# A nanobody against a DNA repair methyltransferase

## The starting footprint

We began with a 119-residue nanobody, modelled with all three CDR loops and part of its framework resting against the methylated-DNA--[protein]-cysteine S-methyltransferase of Candidatus Aerophobetes. Every structure and binding effect here was computed, not measured.

Target sequence: MHDFLKLKLSPYWIGAVSEKGKLVKISVCYSQKDLYRSLGAALKEQTGSSSFLKRLKQDLLSYWQGERVDFTNYSLKLDRYSSFQRKVWRLTQEIPYGEVRSYKWIAKRLGSKGYRAVGQVLAHNPFPLIIPCHRVIREDKSLGGFSAGIEIKRKLLRKERINLACLYE

Starting nanobody: QVQLQESGGGLVQAGGSLRLSCAASGFTFSILYMGWYRQAPGKEREFVAAINSEGYTDYADSVKGRFTISRDNAKNTVYLQMNSLKPEDTAVYYCAAFVREGDYYKVYWGQGTQVTVSS

Backbone model:
Amino acid sequence: MHDFLKLKLSPYWIGAVSEKGKLVKISVCYSQKDLYRSLGAALKEQTGSSSFLKRLKQDLLSYWQGERVDFTNYSLKLDRYSSFQRKVWRLTQEIPYGEVRSYKWIAKRLGSKGYRAVGQVLAHNPFPLIIPCHRVIREDKSLGGFSAGIEIKRKLLRKERINLACLYE
Amino acid sequence: QVQLQESGGGLVQAGGSLRLSCAASGFTFSILYMGWYRQAPGKEREFVAAINSEGYTDYADSVKGRFTISRDNAKNTVYLQMNSLKPEDTAVYYCAAFVREGDYYKVYWGQGTQVTVSS
């Protein structure tokens, strides 16, 4: 029923779980052990790849090589998430490759929900890369939270040619 | 809309020097940092150097000690002094500006200038 992708994109590991052509979860981790902890042990016995996950693999490889890739056409399994979470993620998906927005930008479009609530939703994003929460930063130009960790967020922005090192001492 | 104009590229012998310039214009918003990226044929565009409005600099490891980035804040112009050039520095060099436009943060790119280092 579930189909699995496991891929090394040095120095990280990326795993994805899909069900009937919809993504269930994506994780970006420093090790395979952490990936199995996040996505489940069944990932160890990856068998067969659907055309859906084969396309995702190609897109991930292209993205890692520095190409602009549009991840907005992947169907996501969202039935377990709140209306507020889905709205935050939909707005986040509007942020183009190579651009960044503030948490304030998200909150303003949601009609004044608190920045803390937006931050929590983005910090617990189950679809990193597909929902590009790495493109959302705090108004003081700090990185803010990211579901896969701050260093991975910085690396993803660097892949998109955004060097935030000059914004922090 | 921010416009970036590079100049100073050309052909130079290995061990030589070039100085690139990039002037920014056509903006109503803050430029947070400016810098240089380069792209050799068949390779991805890679970071070279950046400098922020306060003069803080960052360099790729491959150019540290040979390249120096500087800026003229009054003219919104950055310079890249490239010394001890090597054939592997051959690339199109792109100026980049990271710009805040209200709640939007974007990178703007110049058209690029060719640097060719002959052995």

Numbering runs sequentially along each chain, without an antibody scheme.

The nanobody covered two patches. On one, CDR3 paired its backbone with target V100 and S102, through Y105 and D103 respectively, while binder R100 and D103 formed salt bridges with target E139 and K108. On the other, near the target's C-terminus, binder L32, Y33, N52, D58 and F98 gathered around the stretch from I162 to L167, and framework residues Y37 and W109 lay against target R161.

Each trial made one or more swaps in the best design so far, which we call the template.

## Around the three CDR loops

Trial 1 combined Y56I/Y104N, in CDR2 and CDR3, and ranked lower than the template. Y56 had only grazed the target, whereas Y104 had leaned on target R101 and W105 and hydrogen-bonded to the latter. The variant could not be placed reliably, and neither swap could be blamed alone.

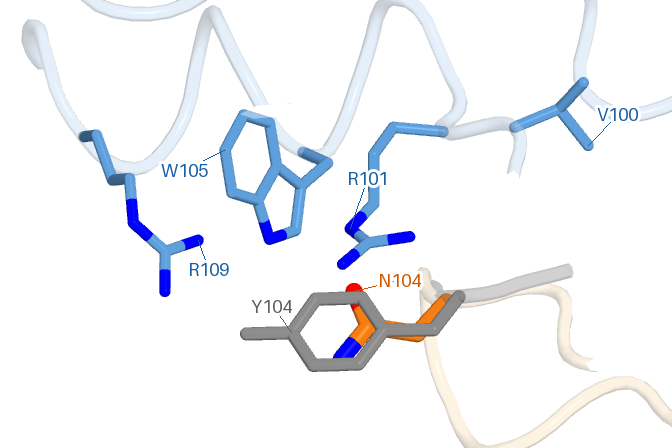
Y104N near target V100, R101, W105 and R109, with the old side chain gray, the new one orange and target residues blue. Here and below, any dashes link polar atoms that lie close in one sampled model; the description keeps to bonds found in a majority of the models.

Trial 2, L32F in CDR1, was predicted to weaken binding. The leucine had made a nonpolar contact with target L167. Phenylalanine is also nonpolar, but its broad ring may have fitted less well; the model gave no dependable geometry to check.

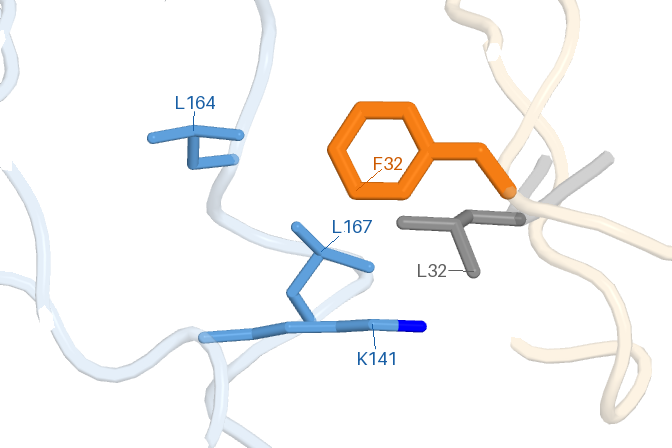
L32F beside target K141, L164 and L167.

Next door, Y33L in trial 3 was inferior by the score. The tyrosine had rested against target N163 and C166 and hydrogen-bonded to the N163 backbone. Leucine's side chain cannot form that bond, a plausible cost, although its own position remained uncertain.

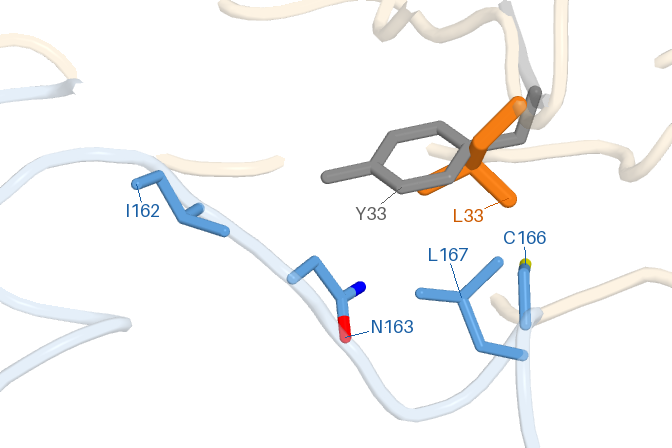
Y33L, laid onto the template's pose, with target I162, N163, C166 and L167.

Trial 4 put N52L into CDR2, and the result was expected to be a weaker binder. The asparagine had touched target C166 and hydrogen-bonded to its backbone. No clear binding mode emerged, but leucine is of similar size, which pointed to the missing amide.

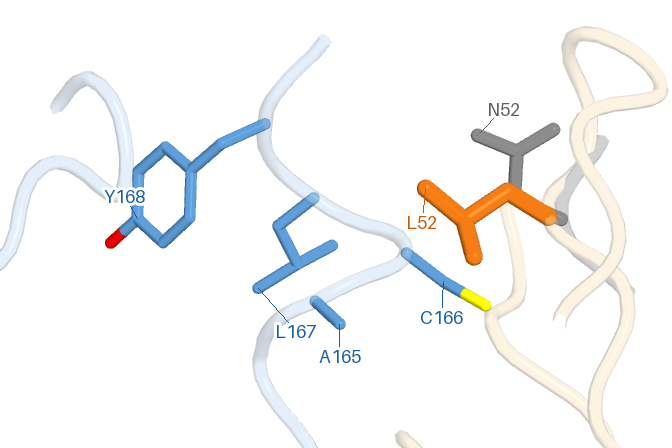
N52L, superimposed on the template's pose, with target A165 through Y168.

In trial 5, the CDR3 pair Y104R/K106V was predicted to be damaging. Y104 had lain against target R101 and W105, and K106 against target E99. The swaps put positive charge near an arginine and removed it near a glutamate. Either could have hurt, and the uncertain complex did not distinguish them.

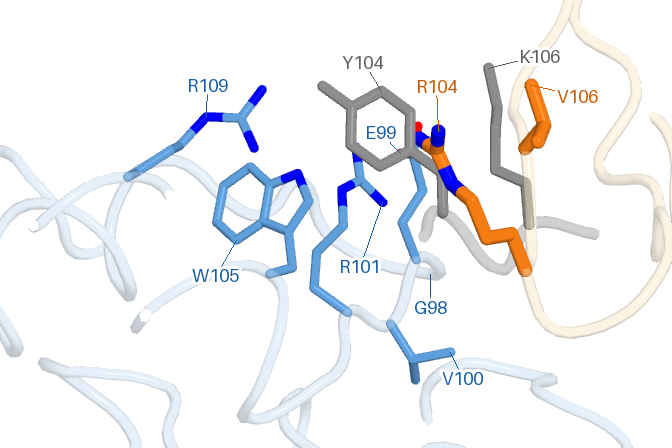
Y104R/K106V among target E99, V100, R101, W105 and R109.

Trial 6, F98Y in CDR3, ranked lower. The phenylalanine had nestled among target I162, L164 and L167, all hydrophobic. Burying a hydroxyl without a partner is costly, which might explain the result, though the tyrosine's contacts were unresolved.

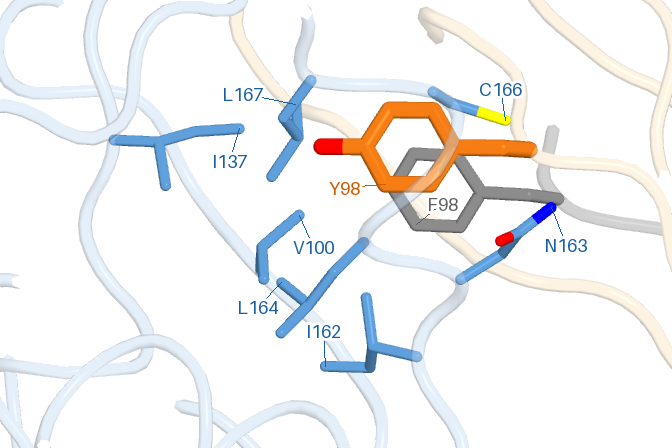
F98Y with target V100, I137, I162, L164 and L167.

Trial 7 tried L32W in CDR1 and was inferior to the template by the score. Where leucine had met target L167, tryptophan had no trustworthy placement. Together with L32F, this suggested a site better suited to leucine than to a large ring.

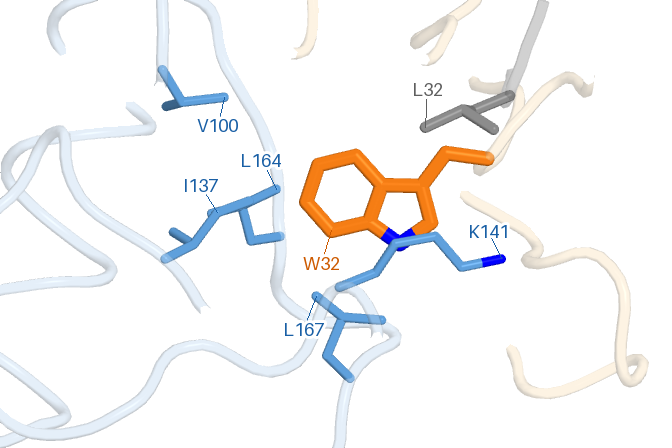
L32W near target V100, I137, K141, L164 and L167.

With N52R in trial 8, binding was predicted to weaken. Arginine can donate hydrogen bonds, but is probably too long to reproduce asparagine's bond to the backbone of target C166. The new arrangement was uncertain, yet both swaps here were consistent with a need for a short polar side chain.

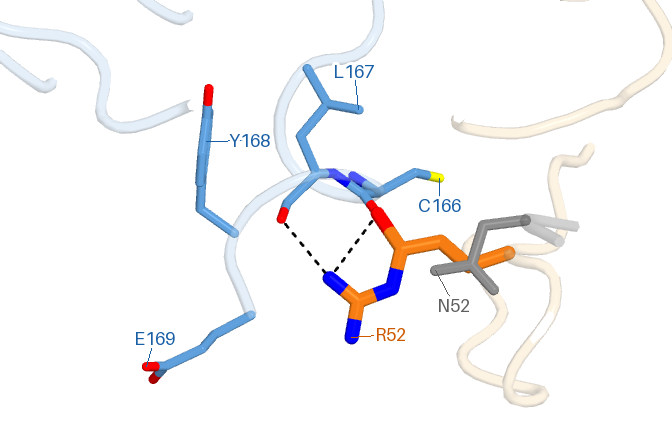
N52R alongside target C166, L167, Y168 and E169.

## CDR1 and the middle of CDR3

Trial 9 joined Y33S/D103G and ranked below the template. Serine removed the CDR1 ring that had covered target N163 and C166, while glycine removed the CDR3 carboxylate paired with target K108. Both patches were altered at once, and without a reliable complex their contributions could not be separated.

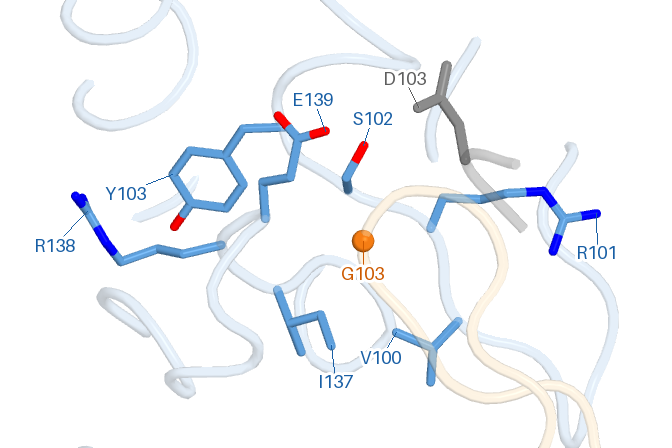
D103G from trial 9, laid onto the template's pose, with target R101, S102, Y103 and E139.

Trial 10, Y33L/Y105W, was expected to give a weaker binder. Binder Y105 had paired its backbone with target V100 and contacted target R101 and K141; how tryptophan would sit stayed unclear. Because Y33L had already ranked lower alone, this said little about Y105W itself.

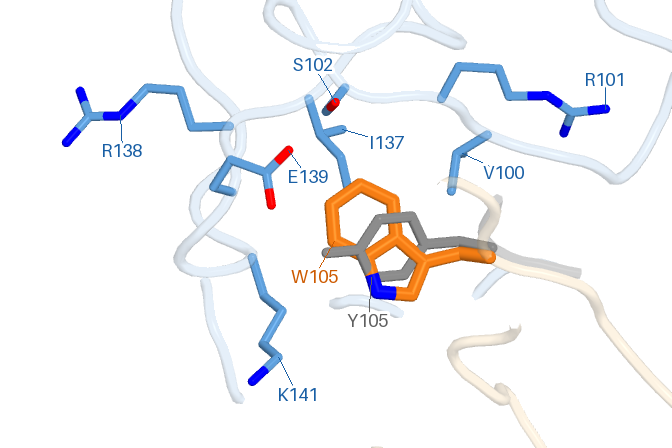
Y105W with target V100, R101, I137, E139 and K141.

Trial 11 made D103G alone, and the swap was predicted to be damaging. The aspartate had bridged to target K108, touched target W105 and paired its backbone with target S102. The variant's placement was doubtful, but losing the side chain and loosening the loop probably outweighed any relief from the like charge of nearby target E139.

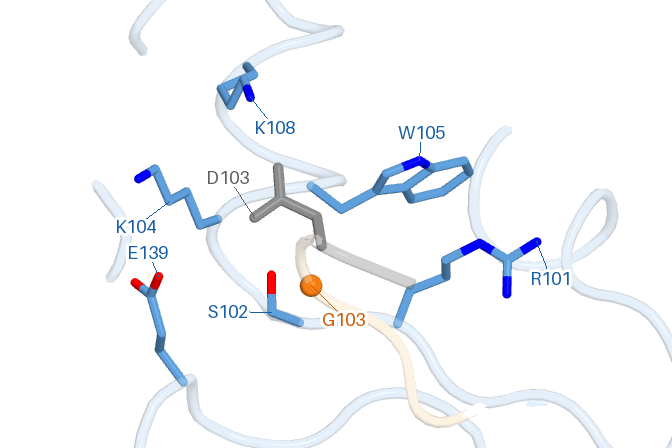
D103G, superimposed on the template's pose, with target S102, K104, W105, K108 and E139.

Trial 12 made Y104I in CDR3, and it ranked far higher. Isoleucine kept the contact with target R101 but gave up tyrosine's packing and hydrogen bond with target W105, so the contacts alone did not explain the gain. Perhaps a compact, beta-branched residue favored an extended backbone between its paired neighbors. Asparagine and arginine lack that branching, though neither was tested alone. This variant became the template.

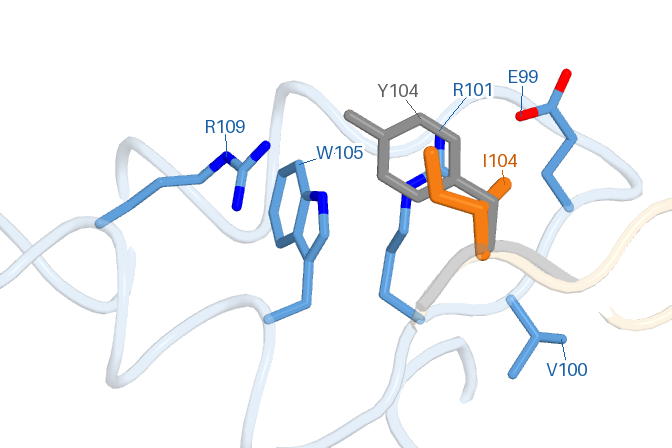
Y104I beside target E99, V100, R101, W105 and R109.

## CDR2 and the target's C-terminus

Trial 13 introduced E54K/Y56K and was predicted to strengthen binding. Previously, E54 had only brushed target K141, and Y56 target C166. Now K54 formed a salt bridge with target E169, and K56 hydrogen-bonded to the backbone of target A165. Binder D58 also gained contact with A165, while F98 lost its contact with target L164. Long, positive side chains plausibly suited this acidic chain end and its carbonyls, but neither swap was isolated. Both joined Y104I in the template.

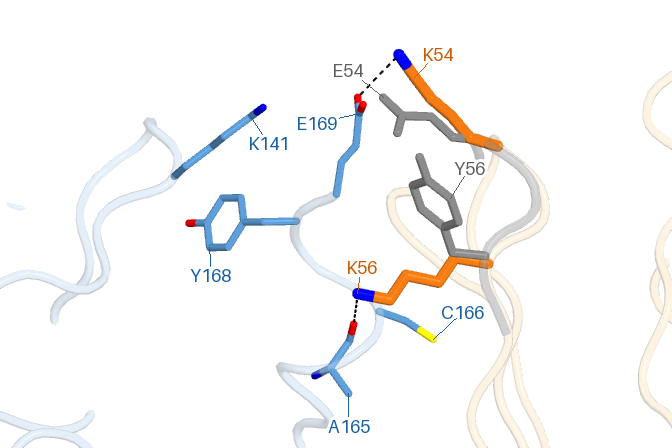
E54K/Y56K with target K141, A165, C166, Y168 and E169.

Trial 14, I51Y, was inferior by the score. Isoleucine had scarcely reached target C166, and tyrosine made no lasting contact. Elsewhere, the salt bridge with target E169 passed from binder K54 to K56, and D58 lost touch with target A165. The larger side chain may have acted indirectly by shifting CDR2. The template kept I51.

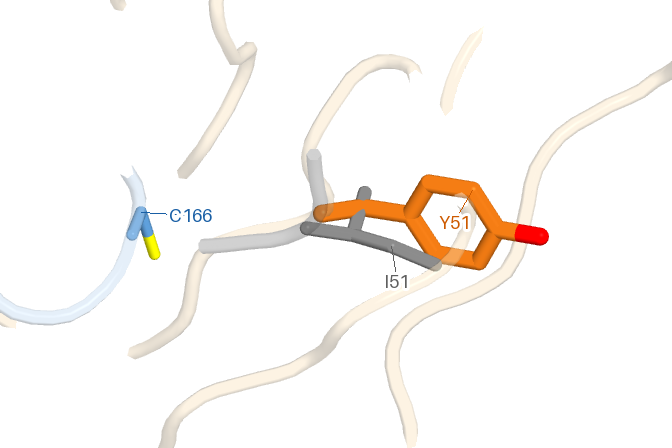
I51Y shown with target C166.

## The base of CDR3

In trial 15, V107N was predicted to be advantageous. Valine had made only glancing contact with target G98, R161 and I162. Asparagine hydrogen-bonded to the R161 backbone, and binder Y33 gained contact with target L167. The amide probably helped by engaging a backbone group that valine's side chain could not satisfy. The swap was carried forward.

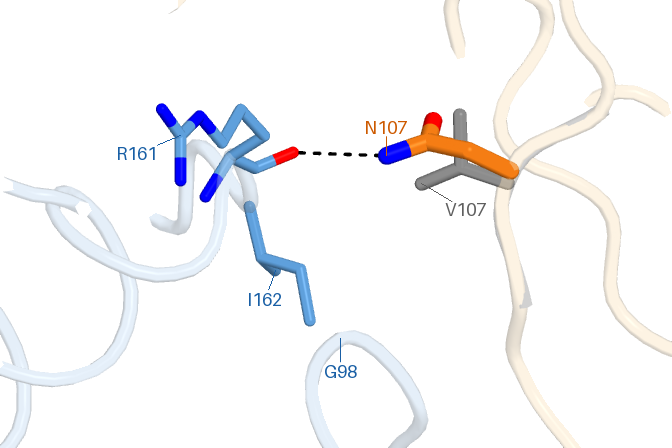
V107N near target G98, R161 and I162.

## The interface as a whole

The best design overall carried E54K/Y56K/Y104I/V107N. It ranked far higher than the start, and its interface was predicted with confidence.

Final nanobody: QVQLQESGGGLVQAGGSLRLSCAASGFTFSILYMGWYRQAPGKEREFVAAINSKGKTDYADSVKGRFTISRDNAKNTVYLQMNSLKPEDTAVYYCAAFVREGDIYKNYWGQGTQVTVSS

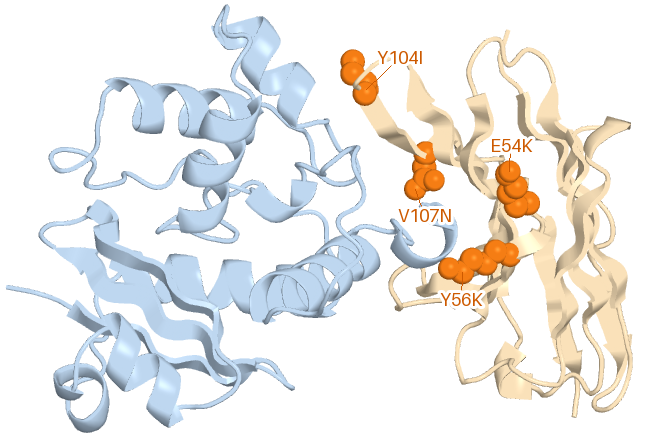
The final complex, with the target pale blue, the binder pale orange and the E54K/Y56K/Y104I/V107N side chains as orange spheres.

So what did this target want from a binder? Along target V100 to S102, the predictions favored a CDR3 with paired backbone, an aspartate at binder position 103 to reach target K108, and isoleucine at binder position 104, the swap with the largest predicted gain.

Along the target's C-terminal stretch, they favored fitted nonpolar side chains, binder L32 and F98, surrounded by groups able to hydrogen-bond to the target's backbone: tyrosine at 33 and short amides at 52 and 107. Lysines at binder positions 54 and 56 were favored as a pair near the acidic chain end. Framework Y37, F47 and W109 also contacted this stretch, but were never varied.

The predictions argued against large rings at binder positions 32 and 51, an added hydroxyl at 98, leucine at 33, a nonpolar or long side chain at 52, and glycine at 103. Broadly, they favored preserving the hydrogen bonds to the target's backbone and adding polar partners at the edges of the interface.